An exposed patch of beta strands and an adjoining loop on the LPS-assembly lipoprotein from Rhodospirillales posed a mixed chemical problem. Nonpolar residues lay beside acidic, basic and polar ones, so a binder had to cover greasy surface without stranding groups that would otherwise bond to water.

Target sequence: MSLSRRELARFLAGTAALGPAFALAACGFQPLYGQRANNESVAASLASVRVEPLSDRAGQQMHNFLRDRLNPTGQPLSPSYRLELQLFETVTEFGVLRDETATRANLRMSADFALLNYDGQSPLLAGRSSSTTSFDILTNPFATAVSEDDARARALRELADDIETRLALYFSR

Starting nanobody (VHH): QLQLVESGGGLVQAGGSMRLSCAASRNIGDYEVGWHRQAPGKQRELVAKIFSWFIYYADSVKGRFTISRDNTKNTVYLQMNSLKVEDTAVYYCAAGEQYGDFDYWGQGTQVTVSS

Predicted starting complex, target first:
């Protein structure tokens, strides 16, 4: 097995031409380190958000889910931002049996939200998040209520996750 | 594509009132909607905008102008009271799917305030 010096030189030349391109792509590993530092800066910004209270039961659940995500170590003593929300819920029944009773329902939860500077009146970021979950309509009304409450909690968790993601993206600019 | 059509402009005397309408080709309840104006020889400026419960007014119109929407008619209104000559401009309706951005624009309606 013998390779000519020309064949080896052509192989090495091709490899060398690709090497500088990999070096430029390797500067992309700074995004992992810079992304870790950026993630710490984003986490600090999220931790400085005060979630404004909501008055009803679903609102209190949403408030808790948002605080668990944004402020895992407790509410900020000196918040830089505040988050305001309104929730909207719609329930639609379906899956009709032979006796014309519904067997399932869709629960759609929507949240309008705004991020503001703590003392500001104009939103820095605003939007709407929506989630649809379903639950079974059972012959036992208590079991149906439990199933509905679970669907609501699942929808609220999805909204809280989405809002956290949108806030994180905003702060990562 | 969302289309916006302004109406209600015209000639009005100073101190008078006028109501502009912006009819949308489909439901815009999820949109940020705003009114902008451009006076002759000047830059276009935001006058008022609405998103969900948030309403903004430029300082020059605060207390005189009111923005509102009727989602059953896909329409946004600008009620203009105590009009001044400096309110003379072409008024544009604009809408955006994301807060802070206006992607869709109407053709404009002329408002002329005479002294």
């Amino acid at each position: 097995m013998s390779l000519s010096r020309r064949e080896l030189a052509r192989f090495l030349a091709g490899t060398a031409a690709l090497g500088p391109a990999f070096a430029l792509a390797a500067c992309g590993f700074q995004p992992l380190y810079g992304q870790r530092a950026n993630n710490e800066s984003v986490a600090a910004s999220l931790a400085s958000v005060r979630v404004e209270p909501l008055s009803d039961r679903a609102g209190q659940q949403m408030h808790n889910f948002l605080r668990d995500r944004l402020n895992p170590t407790g509410q900020p003593l000196s918040p830089s931002y505040r988050l305001e929300l309104q929730l909207f819920e719609t329930v639609t029944e379906f899956g009709v049996l032979r006796d014309e009773t519904a067997t399932r329902a869709n629960l759609r939860m929507s949240a309008d939200f705004a991020l503001l500077n703590y003392d500001g009146q104009s939103p820095l970021l605003a939007g709407r998040s929506s989630s649809t979950t379903s639950f079974d309509i059972l012959t036992n009304p208590f079991a149906t209520a439990v199933s509905e409450d679970d669907a609501r909690a699942r929808a609220l968790r999805e909204l809280a996750d989405d809002i956290e993601t949108r806030l994180a993206l905003y702060f990562s600019r | 594509q969302l289309q916006l059509v302004e109406s209600g402009g015209g000639l009005v005397q100073a101190g008078g009132s006028m109501r502009l309408s912006c009819a949308a080709s489909r439901n815009i309840g999820d949109y940020e909607v705003g009114w902008h104006r451009q006076a002759p020889g000047k830059q276009r400026e935001l006058v008022a905008k609405i998103f969900s419960w948030f309403i903004y007014y430029a300082d020059s119109v605060k207390g005189r102008f009111t923005i509102s929407r009727d989602n059953t008619k896909n329409t946004v209104y600008l009620q203009m009271n105590s009009l001044k000559v400096e309110d003379t401009a072409v008024y544009y309706c604009a809408a955006g799917e994301q807060y802070g951005d206006f992607d869709y624009w109407g053709q404009g309606t002329q408002v002329t305030v005479s002294s």

Residues are numbered sequentially along each chain, not by an antibody scheme. All structures and outcomes here were predicted by computation, and none was tested experimentally.

## Design 1: F54->Y

The CDR2 edit F54->Y left predicted binding unchanged. The nanobody could not be placed reliably on the target with or without the added hydroxyl, and the starting sequence remained the parent.

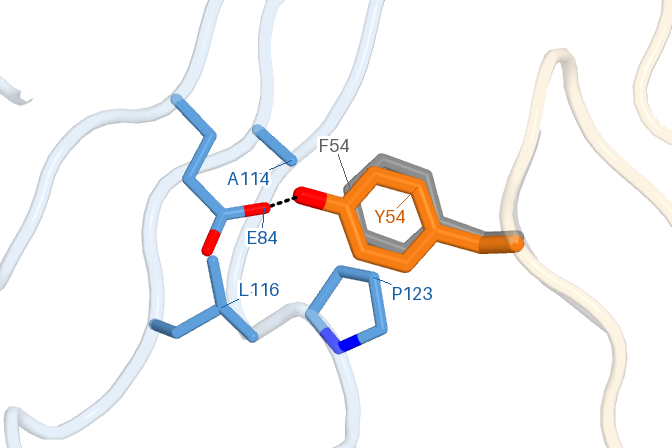
F54->Y near target E84, A114, L116 and P123, with the old side chain gray, the new one orange and target residues blue. These views use one predicted model apiece and draw its polar contacts as dashes; only those that persist from model to model count as bonds in the text.

## Design 2: S52->D, W53->D, F54->N, Y99->R

Computed binding went down with S52->D, W53->D and F54->N in CDR2 and Y99->R in CDR3. Trading aromatic rings for polar and charged groups may have removed useful nonpolar surface, but neither version had a dependable pose to confirm this.

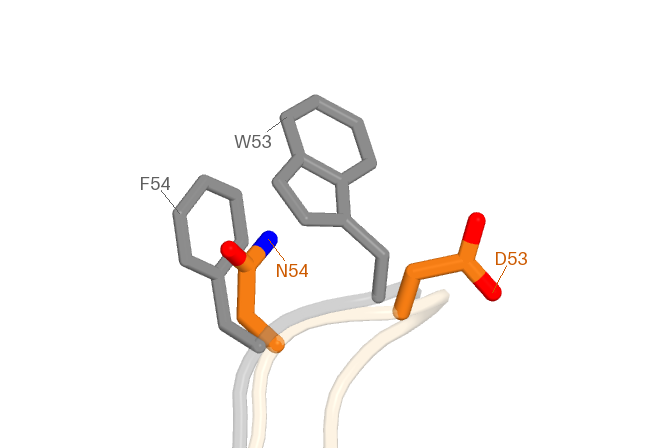
W53->D and F54->N, with the old binder laid onto the new pose.

## Design 3: F51->S

With F51->S in CDR2, predicted affinity fell. A large ring gave way to a small polar side chain, but the binding mode remained uncertain, so no contact could be blamed.

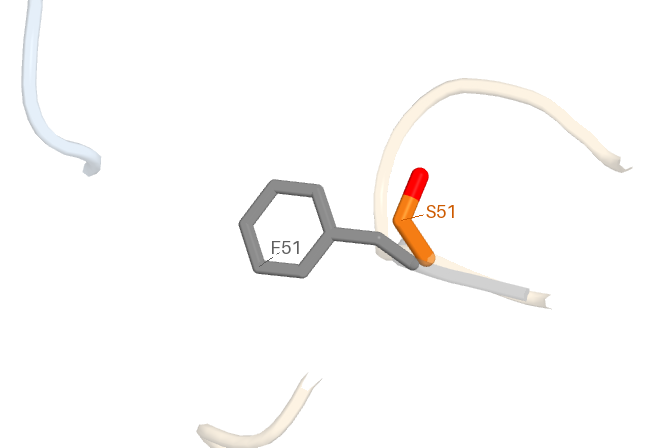
F51->S, with the old binder superimposed on the new pose.

## Design 4: F54->W

F54->W improved predicted binding, and a credible pose emerged. The new tryptophan lay against target E84, D112, F113, A114 and P123 and hydrogen-bonded to E84. Indole offers a broad face and an NH donor, which probably suited a nonpolar patch bordered by acids. Tyrosine's donor, on a smaller ring with different geometry, had not helped. This design became the parent sequence.

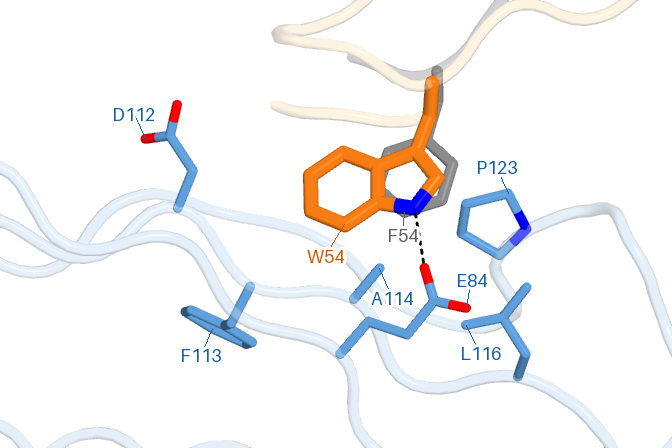
F54->W among target E84, D112, F113, A114, L116 and P123.

## Design 5: D30->E

Lengthening a CDR1 acid through D30->E made no real difference to computed binding. Either side chain rested against target R128 and formed a salt bridge with it, suggesting that the flexible arginine accommodated both lengths. The parent sequence kept D30.

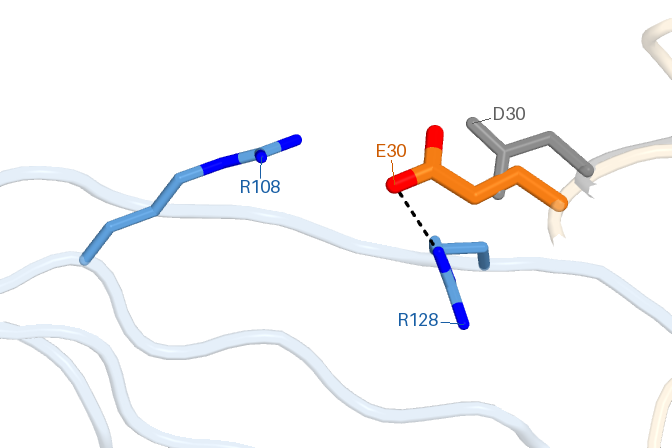
D30->E with target R108 and R128.

## Design 6: S52->G

Predicted binding was reduced by S52->G in CDR2. Serine had sat against target D112 and hydrogen-bonded to it, whereas with glycine the whole pose became uncertain. The missing hydroxyl, a floppier loop, or both could have been responsible, and S52 stayed.

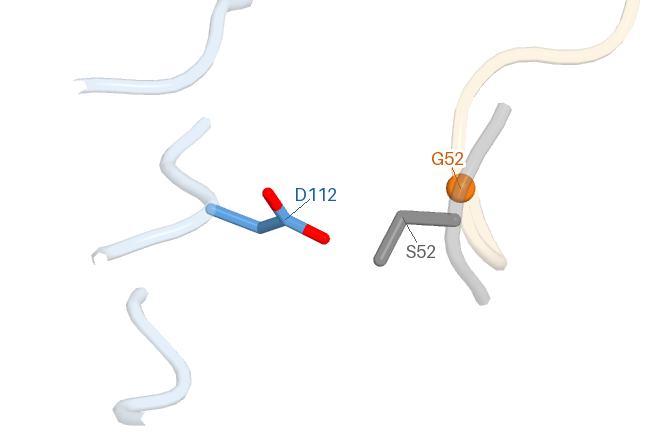
S52->G beside target D112.

## Design 7: Y56->N

With Y56->N in CDR2, predicted affinity rose. Tyrosine had only grazed target S122, while asparagine hydrogen-bonded to the backbone of target P123. Backbone hydrogen bonds also appeared from binder D30 to target R128 and from binder I55 to target S122, although binder Y99 lost contact with P123. A compact polar residue may have let CDR2 settle closer to the target loop. The edit was carried forward.

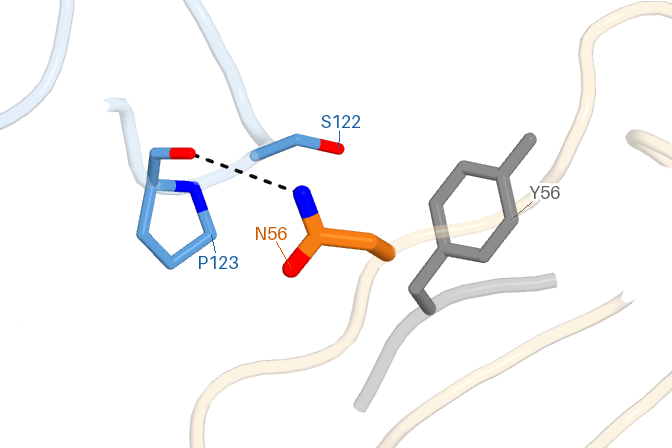
Y56->N beside target S122 and P123.

## Design 8: G29->D, I55->T, Y99->F, D101->E

Together, G29->D, I55->T, Y99->F and D101->E sent computed binding sharply up. In CDR3, Y99 had covered target L125 and A126, and F99 extended this to P123 and L124, plausibly because a ring without a hydroxyl fitted that nonpolar stretch better.

Elsewhere, D29 in CDR1 just brushed target R128, T55 in CDR2 kept the backbone bond to target S122, and CDR3 position 101 still had no lasting contact. Binder D30 lost its backbone bond to R128. No edit was tested alone, so none could take the credit, and all entered the parent sequence.

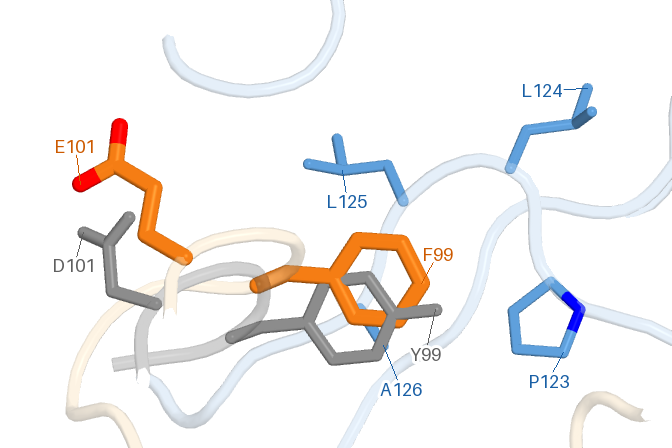
Y99->F and D101->E, with target P123, L124, L125 and A126.

## Design 9: W54->F

The reversion W54->F greatly reduced predicted binding. Phenylalanine touched target E84, A114, L116 and P123, but gave up D112, F113 and the hydrogen bond to E84. Binder W53 took over bonding to E84 and reached target L85, while binder T55 and N56 lost their hydrogen bonds to the target loop. In this background, tryptophan apparently helped to seat its neighbours too.

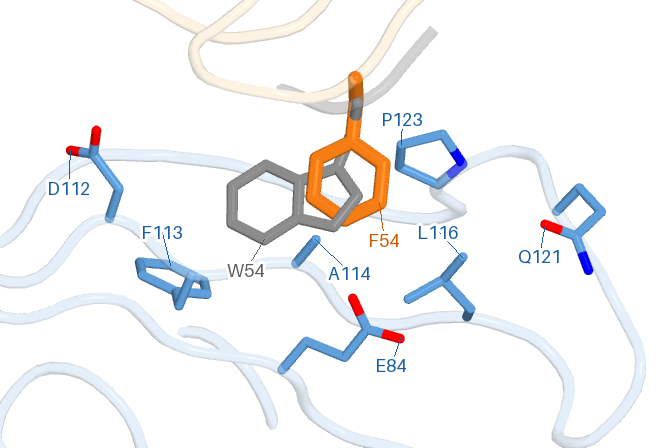
W54->F among target E84, D112, F113, A114, L116, Q121 and P123.

## Design 10: Q98->R

Predicted affinity held level after Q98->R in CDR3. Neither residue engaged the target consistently, which probably explained why the added charge mattered little. The edit was not kept.

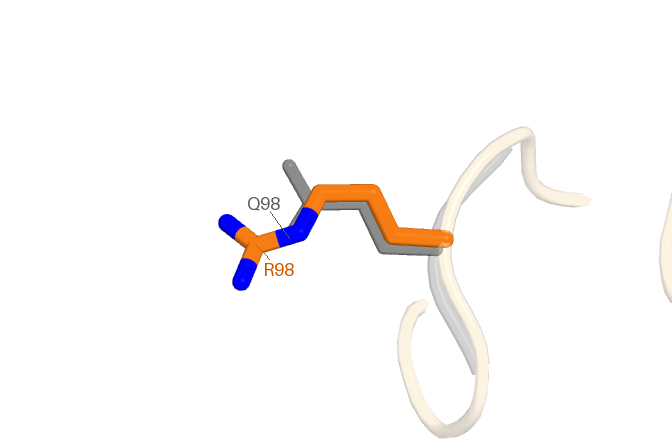
Q98->R on the binder.

## Design 11: N56->D

N56->D left computed binding about where it was. Aspartate stayed against target S122 and hydrogen-bonded to it, replacing asparagine's bond to the P123 backbone, while binder T55 lost its backbone bond to S122. The target loop seemed to accept different bonding arrangements from a short polar side chain. The parent sequence retained N56.

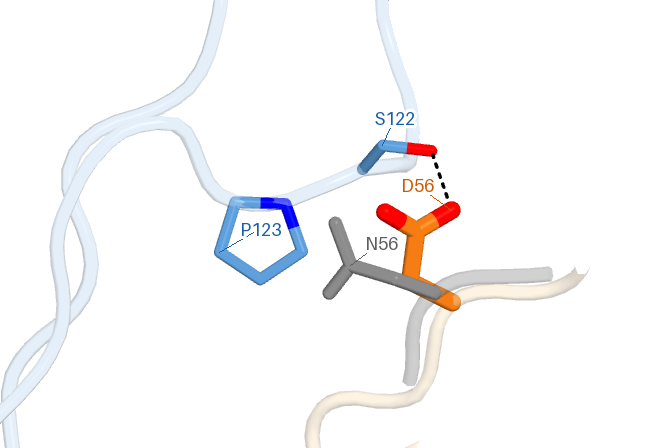
N56->D beside target S122 and P123.

## Design 12: D30->E, W54->S, N56->L, F99->L

Predicted affinity fell steeply when D30->E, W54->S, N56->L and F99->L were combined. The binder no longer had a trustworthy placement. It had lost the indole at target E84, the amide at the P123 backbone and the ring over P123 to A126. These were likelier causes than D30->E, which had been neutral earlier, but their effects could not be separated.

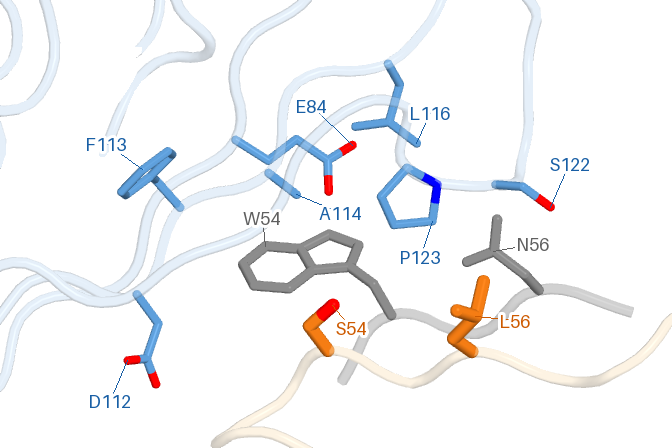
W54->S and N56->L, with target E84, D112, F113, A114, L116, S122 and P123.

## Design 13: D29->W, F51->W, N56->Y, F99->W

The larger rings of D29->W, F51->W, N56->Y and F99->W drove computed binding far down. W29 only skimmed target D112 and R128, and W51 exchanged contact with D112 for R128. Y56 lacked the bond to target P123, and W99 no longer reached target L124. Binder D30 went from resting on R128 to forming a salt bridge with it. The extra bulk seemed to disturb the fit while covering little new surface.

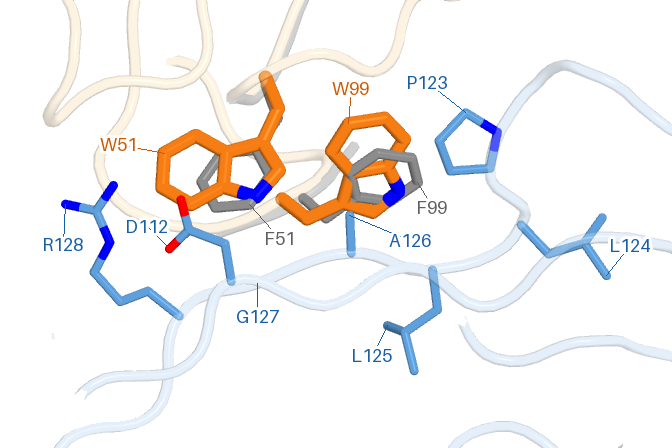
F51->W and F99->W, with target D112 and P123 through R128.

## Design 14: W53->F, W54->F, N56->Y, F99->Y

W53->F, W54->F, N56->Y and F99->Y left predicted binding much reduced. The rings still met the target, but positions 53, 54 and 56 lost their hydrogen bonds to target Q86, E84 and P123, respectively, and Y99 missed L124. Binder F51 left target D112 and T55 lost its bond to S122, though D30 gained a salt bridge to R128. Aromatic contact alone appeared insufficient, and W54->F had already been costly by itself.

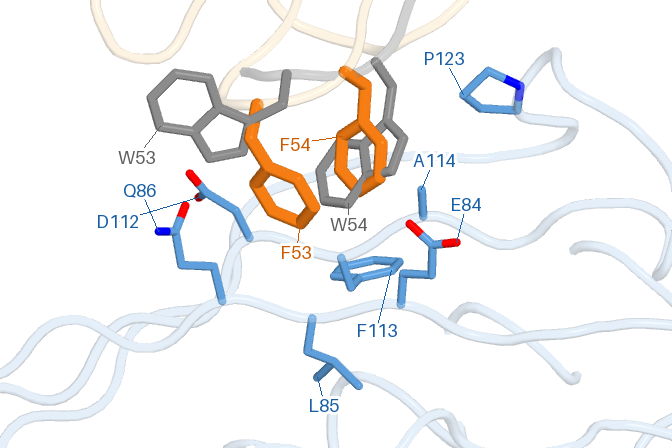
W53->F and W54->F, with target E84, L85, Q86, D112, F113, A114 and P123.

## Design 15: D30->E, W53->T, N56->V, F99->R

After D30->E, W53->T, N56->V and F99->R, predicted affinity fell heavily. E30 and T53 scarcely reached target R128 and Q86, respectively. V56 touched target P123 without bonding to it, and T55 lost its bond to S122. R99 made no stable contact, as might be expected of a charge facing a nonpolar stretch. A new contact between binder Q98 and target G127 evidently did not compensate.

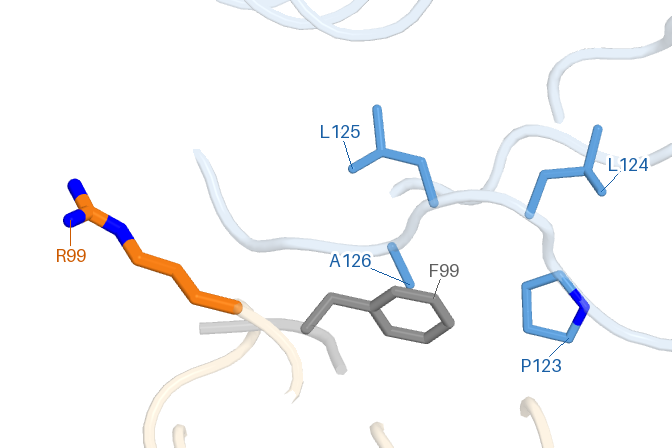
F99->R with target P123, L124, L125 and A126.

## Design 16: F51->H

Computed binding went down markedly with F51->H alone. Histidine stayed on target A126 and G127 and added a hydrogen bond to the G127 backbone, but lost contact with D112. Binder D30 also gained a salt bridge to target R128. These polar gains perhaps failed to repay the cost of burying a smaller, more water-loving ring.

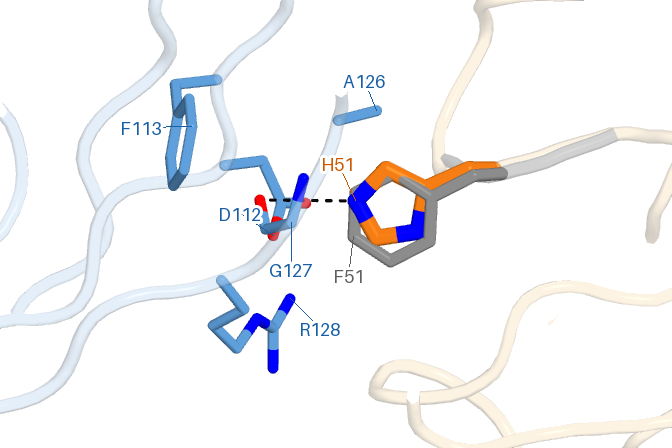
F51->H among target D112, F113, A126, G127 and R128.

## Design 17: D29->E, W54->V, N56->Y, G100->D

With D29->E, W54->V, N56->Y and G100->D, predicted binding was essentially unchanged. V54 kept only target A114 and P123, Y56 leaned on S122 without the bond to P123, and T55 lost its backbone bond. E29 remained at the fringe of target R128, and CDR3 position 100 still had no steady partner.

Binder W53 picked up target L85 and a hydrogen bond to E84, but a similar shift had not rescued W54->F. The contacts therefore did not explain this tolerance. The parent sequence stood.

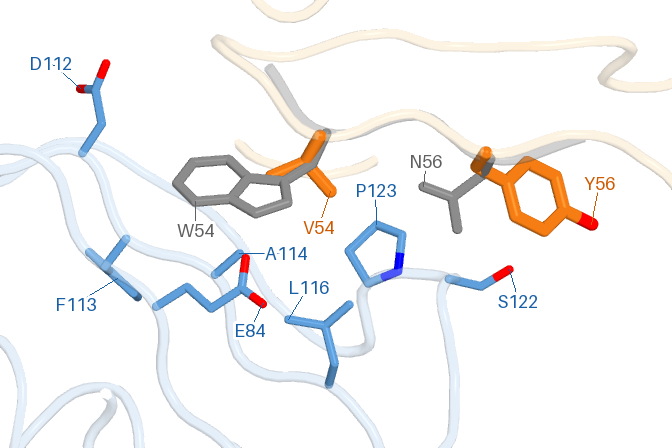
W54->V and N56->Y, with target E84, D112, F113, A114, L116, S122 and P123.

## What the predictions favored

Design 8 was the best overall, carrying G29->D, F54->W, I55->T, Y56->N, Y99->F and D101->E. Its predicted binding was greatly improved over the start, with moderate confidence in the modelled interface.

Final sequence: QLQLVESGGGLVQAGGSMRLSCAASRNIDDYEVGWHRQAPGKQRELVAKIFSWWTNYADSVKGRFTISRDNTKNTVYLQMNSLKVEDTAVYYCAAGEQFGEFDYWGQGTQVTVSS

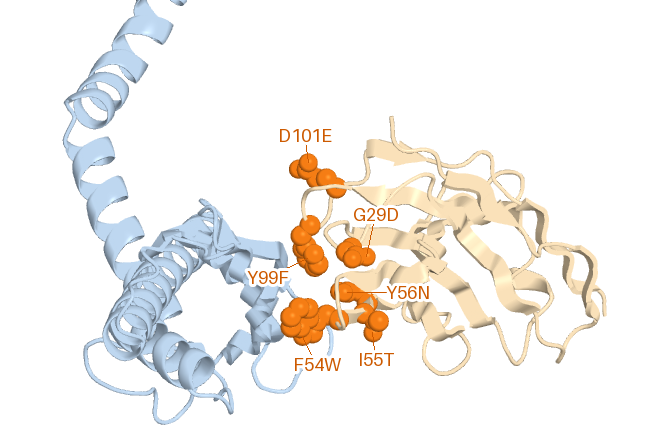
The final complex, with the target pale blue, the binder pale orange and side chains that differ from the start as orange spheres.

The predictions favored an interface carried by CDR2, with aromatic faces on the strands and hydrogen-bonding groups at their polar residues. Single edits supported phenylalanine at 51 over target D112, A126 and G127, serine at 52 bonding to D112, tryptophan at 54 bonding to E84, and a short polar residue, asparagine or aspartate, at 56 beside S122 and P123. Support for W53 at target Q86 and for a nonpolar F99 across P123 to A126 came only from combined edits. Either acid served at 30, next to target R128.

The changes to avoid were polar replacements at 51, glycine at 52, phenylalanine at 54, and wholesale removal or enlargement of the interface rings, although valine at 54 with tyrosine at 56 was tolerated in one combination. Added charge away from the contacts, at 98, brought no predicted benefit, and a salt bridge to R128 did not make up for a disturbed aromatic core.